Designing a nanobody against a ribonuclease P protein

The target is the ribonuclease P protein component from Alphaproteobacteria: MFSKPVKIKKRPDFLRIAKNGVKEVRSGLVLQALRRETPTESNPEPAIRIGYTASKKIGKAVVRNRAKRRLRALCAELLPVEGIHGFDYVVIARFKTAGAPYQKLFNELQDALRCIKNVAD

The starting nanobody, numbered sequentially along the chain like the target: QVQLVQSGGGLVQAGGSLRLSCAASVRDFNDYAIGWYRQAPGKQRELVADIYGNRFPRYADSGKGRFTISRDNAKNTVYLQMNRLKPEDTAVYYCHAIRATYSSESAWGQGTQVTVSS

Structure prediction before any mutation:
Amino acid sequence: MFSKPVKIKKRPDFLRIAKNGVKEVRSGLVLQALRRETPTESNPEPAIRIGYTASKKIGKAVVRNRAKRRLRALCAELLPVEGIHGFDYVVIARFKTAGAPYQKLFNELQDALRCIKNVAD
Amino acid sequence: QVQLVQSGGGLVQAGGSLRLSCAASVRDFNDYAIGWYRQAPGKQRELVADIYGNRFPRYADSGKGRFTISRDNAKNTVYLQMNRLKPEDTAVYYCHAIRATYSSESAWGQGTQVTVSS
């Protein structure tokens, strides 16, 4: 059952994903991915959850908000077709996120999402 | 249609080890979460372990620390290594595969008996 991705809002969720997830680094973004724990009747497996971060190091609030807006647009396009059910994702803005060509960011995110499937030995 | 062929299982003394194998006849092996459920007499079928890709195993508490799941993508096969087996691990073990993207395609293997004696 594929529903719309649920937004991750709570700091403990971001910290857990950062600590325990896998990471795919690209010039315009970083993708973190973590498979959620085993579902039960009291903790059923939701579809996809997605979070966005941009540290103060990448710029002022207007730059960070632009970067996050671009990442949200990319994920809205890509997660319905590339996302893995049962996963938490965080997409992290980098210095180039606000200004890079959209298609470059799209290709980087698509590649990162696909690399999650094909874990190297 | 996904078909699963299980091998392994049998009778072992407590403290012993067994390795279960599950070969999947699928085109897109990396799109599936594959693993084992078990069912003891009078109990509900429960997840033991499954794996998506090589980096995303999950383990039920009952086997955590004793069981290891792994994947050989070249052979479309998943393995469950069961160490330090206990009589409580006695059950029929069923391989299960479910496609984690695009669809809800799933399948069960035929089942294999694991019996752990004192």

All structures and binding effects here are computed predictions, not measurements.

Variant 1. What happens with Arg55Gly and Tyr59Ala in the binder's CDR2? Arg55 lies against target Val22 and Val119, while Tyr59 makes no lasting contact. Prediction: The variant ranks far worse than the start, and no reliable binding arrangement emerges. Glycine may remove useful packing and loosen the loop, though losing Tyr59 could also disturb the nanobody itself.

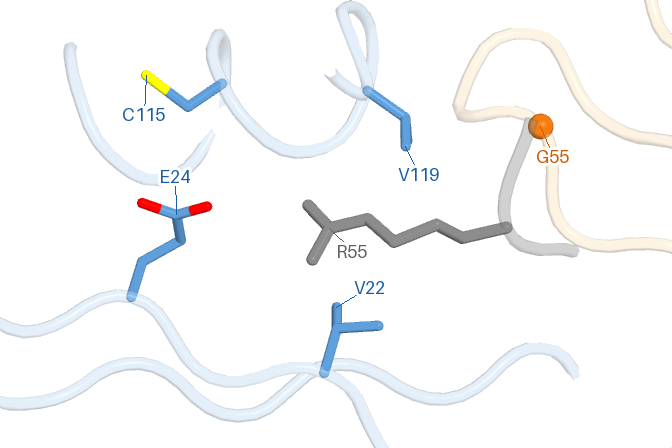
Arg55Gly overlaid on the earlier pose near target Val22 and Val119, with the old side chain gray, the new orange and target residues blue. In every panel, a dashed line is a polar contact in that particular model; some don't hold up in repeat predictions, and the text doesn't count them.

Variant 2. How do Phe56Ser in CDR2 and Ser103Leu in CDR3 fare? Phe56 nestles among target Val22, Arg35, Phe87 and Ile116, with a backbone hydrogen bond to Arg35; Ser103 grazes target Phe2. Prediction: Predicted affinity decreases sharply, and the complex becomes uncertain. The likelier cause is that small, polar serine cannot cover the largely hydrophobic patch under position 56.

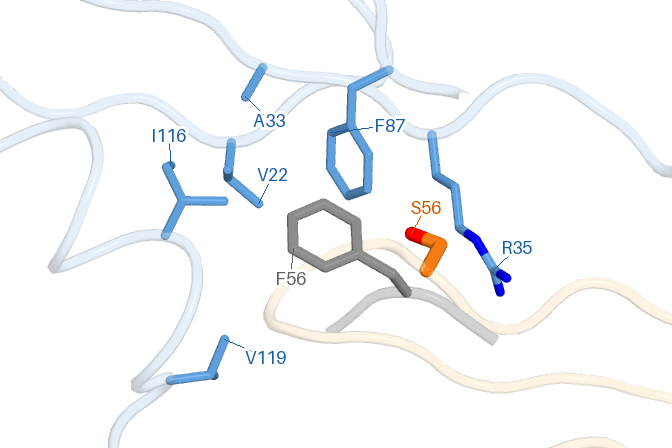
Phe56Ser overlaid on the earlier pose, with target Val22, Arg35, Phe87 and Ile116.

Variant 3. What follows from Ala100Leu and Thr101Ile in CDR3? Ala100 forms a backbone-to-backbone hydrogen bond with target His85, and Thr101 touches target Ile84 and Lys117. Prediction: This pair ranks far better and becomes the best design so far. Leu100 keeps the bond and adds packing on Ile84, while Ile101 meets target Glu82, Gly83 and Lys117. Binder Asn54 and Arg58 gain hydrogen bonds to the target backbone. Burying more nonpolar surface probably helps, though neither substitution can be credited alone.

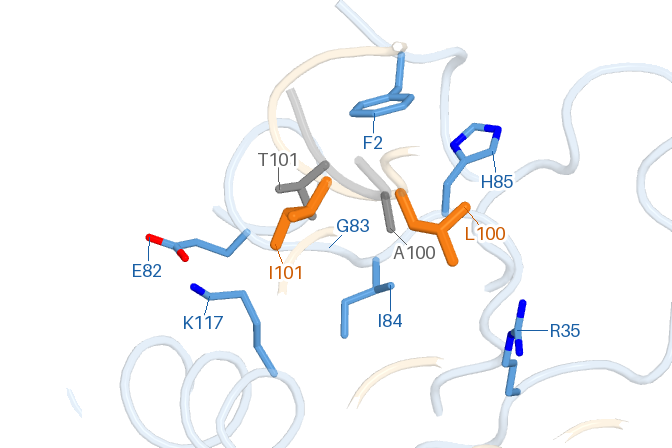
Ala100Leu and Thr101Ile beside target Glu82, Gly83, Ile84, His85 and Lys117.

Variant 4. What do Asp50Asn in CDR2 and Leu100Phe do to this design? Asp50 makes a salt bridge with target Arg35, and Leu100 sits on target Ile84 while bonding to His85. Prediction: They are predicted to weaken binding greatly, leaving the nanobody without a dependable placement. Neutral asparagine cannot form a salt bridge, and a rigid ring may fit poorly where leucine sat.

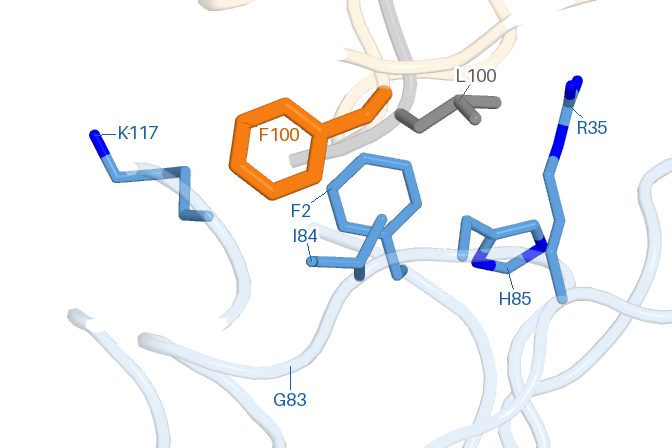
Leu100Phe overlaid on the earlier pose, near target Ile84 and His85.

Variant 5. What is the effect of Arg58Glu in CDR2 with Ile101Thr? Arg58 rests on target Glu37 and the like-charged Arg35, and hydrogen-bonds to the Arg36 backbone. Ile101 contacts target Glu82, Gly83 and Lys117. Prediction: Predicted affinity is much lower, with no convincing complex. Glutamate might seem to suit Arg35, but it cannot donate arginine's hydrogen bond and may repel Glu37. Threonine also undoes part of variant 3.

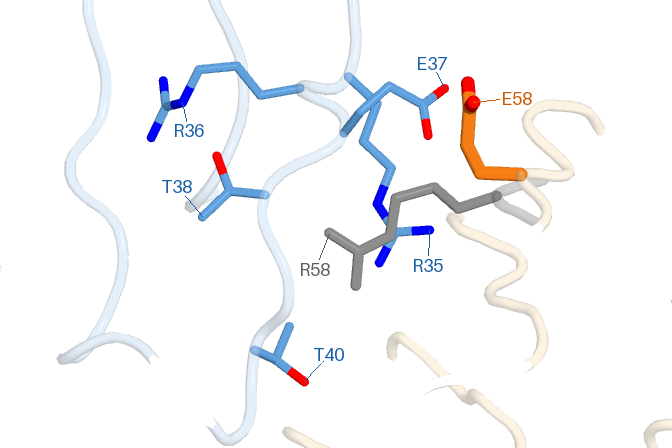
Arg58Glu overlaid on the earlier pose, beside target Arg35, Arg36 and Glu37.

Variant 6. Where do Asp50Trp and Leu100Val leave the binder? The outgoing aspartate pairs with target Arg35, and the leucine engages target Ile84 and His85. Prediction: The variant ranks far worse and cannot be placed reliably. Tryptophan trades a charge pair for bulk, and shorter valine may reach Ile84 less well.

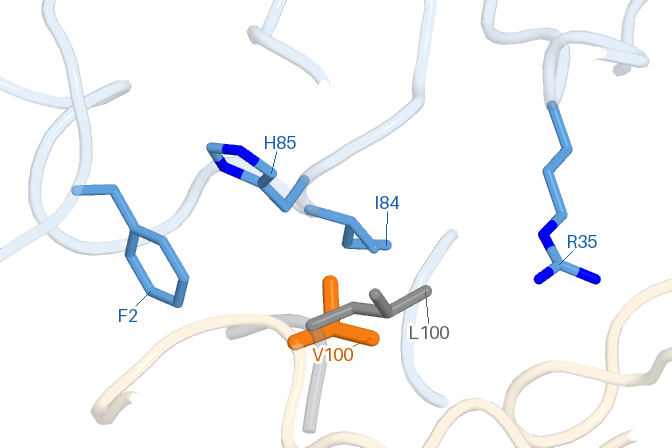
Leu100Val overlaid on the earlier pose, near target Ile84 and His85.

Variant 7. What about Arg99Gln and Ser104Asn in CDR3? Both original residues only brush target Phe2, and Ser104 also skims target Glu45. Prediction: The pair is expected to reduce affinity severely, and the binding arrangement becomes unclear. Such faint contacts do not explain this; the loop's shape may depend on these residues.

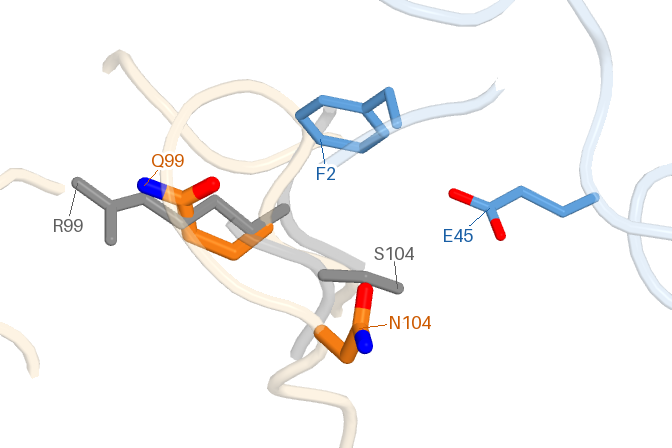
Arg99Gln and Ser104Asn overlaid on the earlier pose, with target Phe2 and Glu45.

Variant 8. How does the binder respond to Phe56Tyr and Arg58Lys? Phe56 covers the target's Val22, Phe87 and Ile116 patch, and Arg58 bonds to the target's Arg36 backbone. Prediction: Predicted affinity decreases steeply, with no trustworthy pose. Although both substitutions are conservative, tyrosine may bury a hydroxyl without a partner, and lysine lacks arginine's flat hydrogen-bonding group.

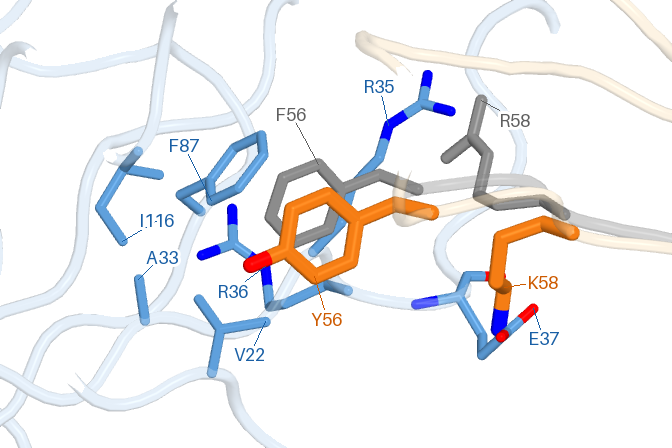
Phe56Tyr and Arg58Lys overlaid on the earlier pose, with target Val22, Arg35, Arg36, Phe87 and Ile116.

Variant 9. What comes of Asn30Asp in CDR1 with Phe56Trp? Asn30 has no persistent target contact, whereas Phe56 touches target Val22, Arg35, Phe87 and Ile116. Prediction: The variant ranks better and is now the best design so far. Trp56 retains those partners and the backbone bond to Arg35, and Asp30 reaches target Val119, although binder Tyr102 loses target Lys117. The larger ring may fill the patch more fully, and aspartate may suit the nearby positive charge.

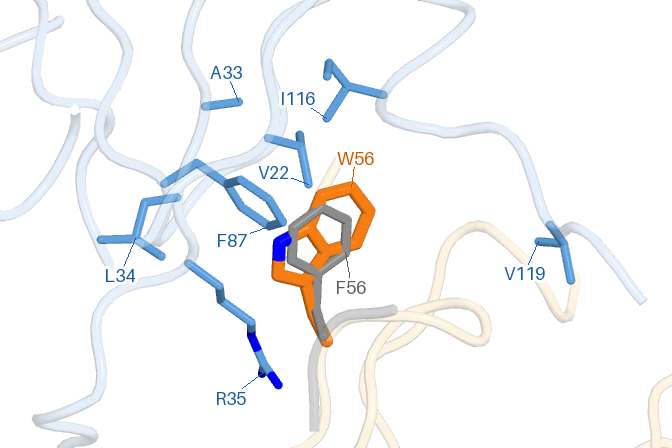
Phe56Trp among target Val22, Arg35, Phe87 and Ile116.

Variant 10. What do Asp30Ser and Leu100Glu bring? Asp30 touches target Val119, while Leu100 lies on target Ile84 and hydrogen-bonds through its backbone to His85. Prediction: Together they are predicted to weaken binding substantially. Ser30 falls out of contact, and Glu100 touches Ile84 and His85 but no longer hydrogen-bonds there. Binder Arg58 also loses its bond to target Arg36. A carboxylate probably sits poorly against hydrophobic Ile84.

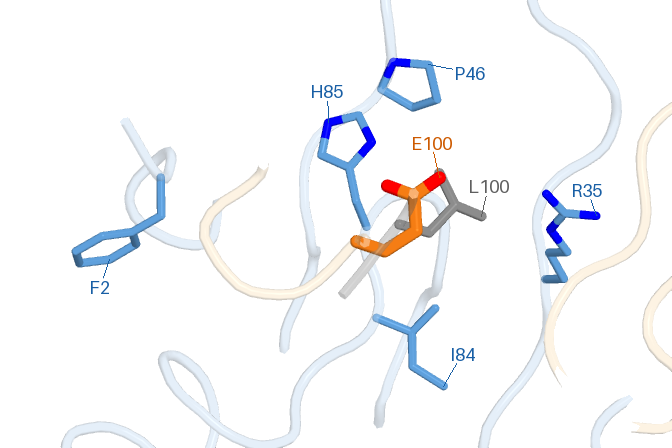
Leu100Glu beside target Arg35, Ile84 and His85.

Variant 11. How do Arg58Ser and Leu100Asn compare with the best design so far? Arg58 contacts target Arg35 and Arg36, and Leu100 contacts target Ile84 and His85. Prediction: The variant ranks far worse, and its placement is uncertain. Serine is probably too short to reach the Arg36 backbone, and asparagine offers Ile84 a polar surface.

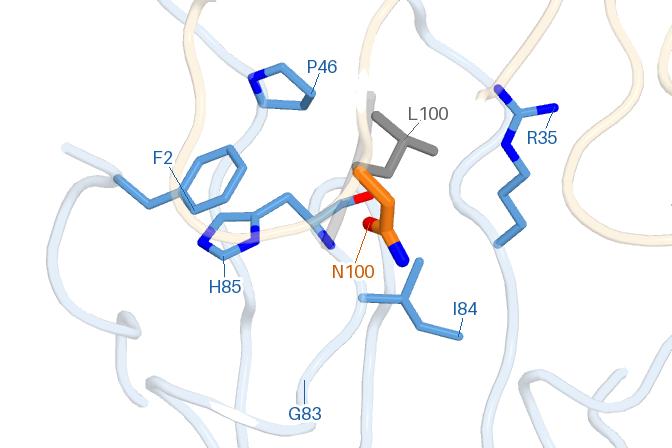
Leu100Asn overlaid on the earlier pose, near target Ile84 and His85.

Variant 12. What results from Asn54Ser in CDR2 with Leu100Tyr? Asn54 leans on target Val119, and Leu100 meets target Ile84 and His85. Prediction: Predicted affinity is far lower. Ser54 gains hydrogen bonds to the backbone of target Lys117, but Tyr100, while touching Ile84 and His85, loses the bonds to His85. Binder Ile101 leaves target Glu82 and Gly83, suggesting that the ring displaces CDR3.

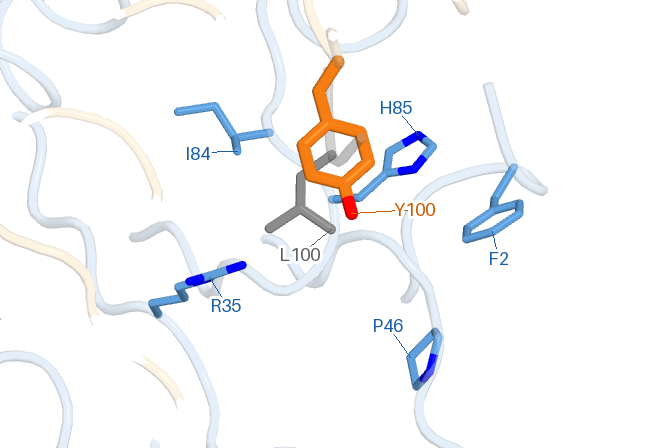
Leu100Tyr next to target Arg35, Ile84 and His85.

Variant 13. What happens with Tyr52Asp and Trp56Glu in CDR2? Both rings touch target Arg35 and Phe87; Tyr52 also meets Ile84, and Trp56 meets Val22 and Ile116. Prediction: These are expected to reduce affinity drastically, and no credible complex forms. Any attraction to Arg35 apparently cannot repay placing two acids against hydrophobic surface.

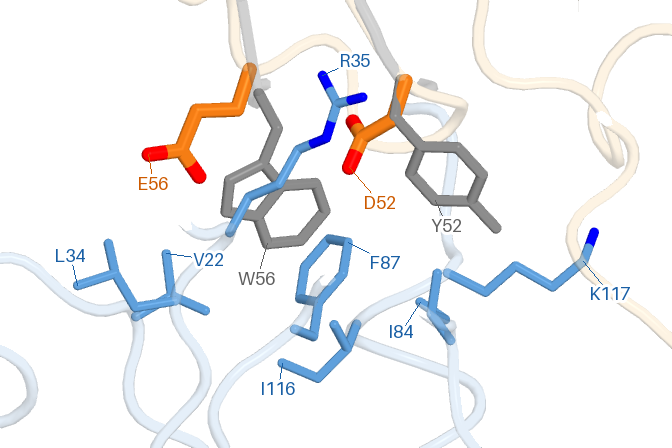
Tyr52Asp and Trp56Glu overlaid on the earlier pose, with target Val22, Arg35, Ile84, Phe87 and Ile116.

Variant 14. How do Asp31Trp in CDR1 and Tyr52Trp fare? Asp31 forms a salt bridge with target Lys117, and Tyr52 rests on target Arg35, Ile84 and Phe87. Prediction: The variant ranks worse. Both tryptophans touch Lys117, and Trp52 keeps Ile84 and Phe87 but leaves Arg35. The added packing may not compensate for the lost salt bridge.

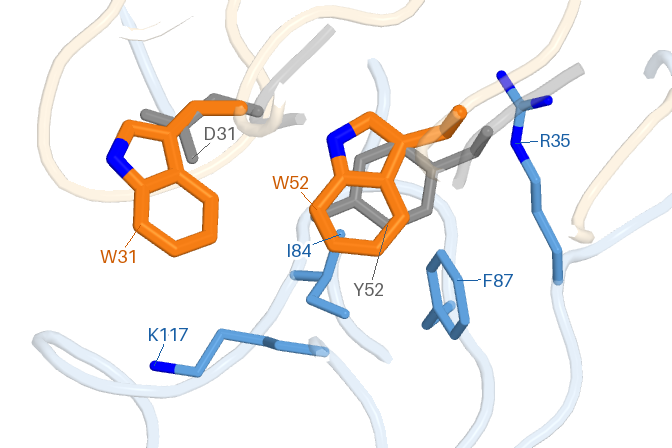
Asp31Trp and Tyr52Trp with target Arg35, Ile84, Phe87 and Lys117.

Variant 15. What follows from Tyr52Gln and Arg58Ile? Tyr52 covers target Ile84 and Phe87, both residues touch target Arg35, and Arg58 bonds to the Arg36 backbone. Prediction: Predicted affinity decreases greatly, with no reliable arrangement. Glutamine gives up the aromatic face and isoleucine's side chain cannot hydrogen-bond, so either could be responsible.

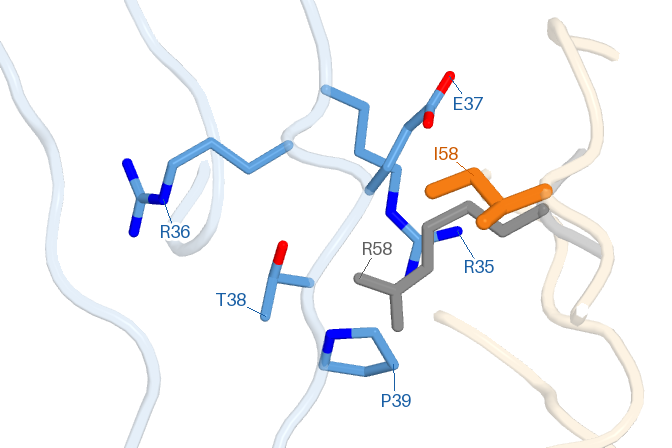
Arg58Ile overlaid on the earlier pose, beside target Arg35, Arg36 and Glu37.

Variant 16. What is the effect of Leu100Phe with Tyr102Gln in CDR3? Leu100 engages target Ile84 and His85, and Tyr102 lies against target Val81. Prediction: The pair ranks far worse. Both new residues keep these neighbors, but the hydrogen bonds to His85 disappear, as does binder Arg58's bond to target Arg36. As with tyrosine, a ring at 100 seems to disturb the backbone pairing, though Gln102 may contribute.

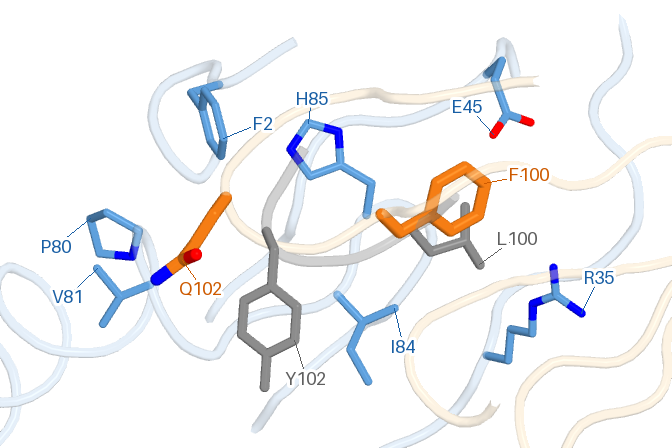
Leu100Phe and Tyr102Gln near target Val81, Ile84 and His85.

Variant 17. What do Arg55Tyr and Ile101Ala do? Arg55 now only skims target Val22, Glu24, Cys115 and Asn118, while Ile101 presses on target Glu82, Gly83 and Lys117. Prediction: They are predicted to weaken binding markedly, and the pose becomes doubtful. Alanine probably sacrifices most of isoleucine's packing, and tyrosine removes a positive charge near Glu24.

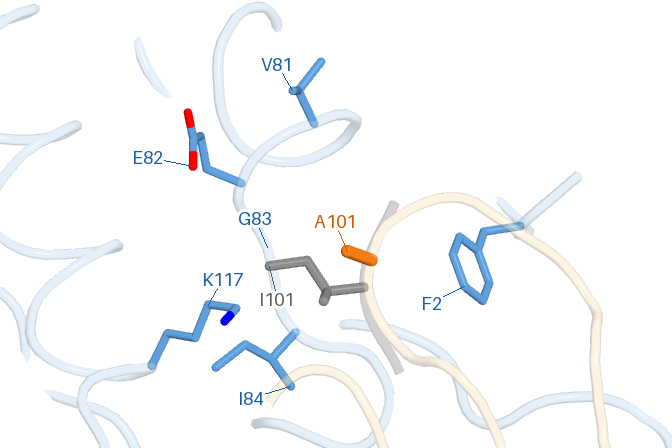
Ile101Ala overlaid on the earlier pose, beside target Glu82, Gly83 and Lys117.

Variant 18. What comes of Tyr52Phe with Ser103Gly? Tyr52 contacts target Arg35, Ile84 and Phe87, and Ser103 just brushes target Phe2. Prediction: Predicted affinity increases, making this the best design so far. Phe52 keeps Ile84 and Phe87 and exchanges Arg35 for Lys117, while Gly103 makes no lasting contact. Binder Asp30 and Asn54 gain hydrogen bonds to target Asn118. Dropping the hydroxyl may let the ring settle more snugly, or glycine may relax CDR3.

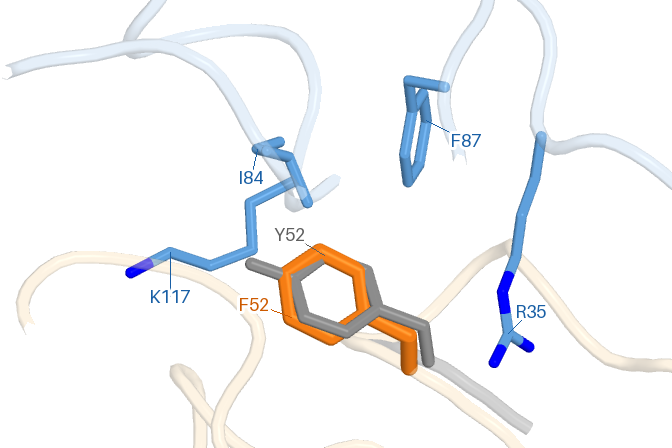
Tyr52Phe among target Arg35, Ile84, Phe87 and Lys117.

Variant 18 is the overall best. It carries Asn30Asp, Tyr52Phe, Phe56Trp, Ala100Leu, Thr101Ile and Ser103Gly, ranks far better than the start and has a confidently modelled interface.

Its sequence is: QVQLVQSGGGLVQAGGSLRLSCAASVRDFDDYAIGWYRQAPGKQRELVADIFGNRWPRYADSGKGRFTISRDNAKNTVYLQMNRLKPEDTAVYYCHAIRLIYGSESAWGQGTQVTVSS

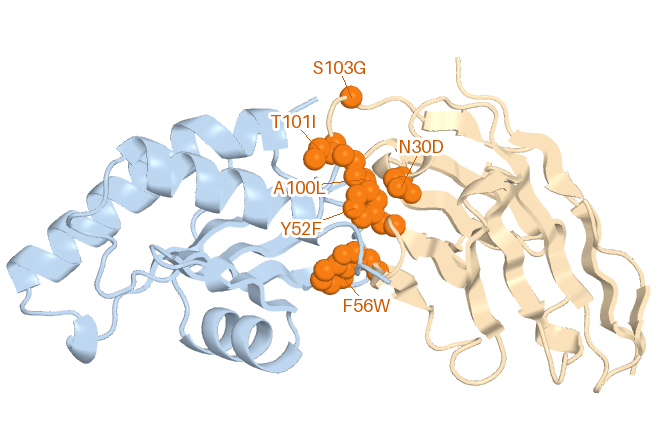
The whole final complex, with the target pale blue, the binder pale orange and side chains that differ from the start as orange spheres.

What does this target want from a binder? The predictions favor aromatic side chains in CDR2: Trp56 over target Val22, Phe87 and Ile116, and Phe52 over target Ile84 and Phe87. In CDR3 they favor aliphatic Leu100 and Ile101 along the target loop from Glu82 to His85, with the backbone hydrogen bond to His85 intact and binder Tyr102 against target Val81.

Around this core, they favor acids at binder positions 50 and 31, paired with target Arg35 and Lys117, and Asp30 bonding to target Asn118. Binder Arg55 and Arg58, which hydrogen-bond to the target backbone in the final model, appear worth keeping.

The predictions argue against small or acidic residues at 56, polar residues or rings at 100, shrinking 101, and giving up either salt bridge. Even lightly contacting Arg99 and Ser104 deserve caution. Because every variant changes two residues, these preferences are inferences from pairs.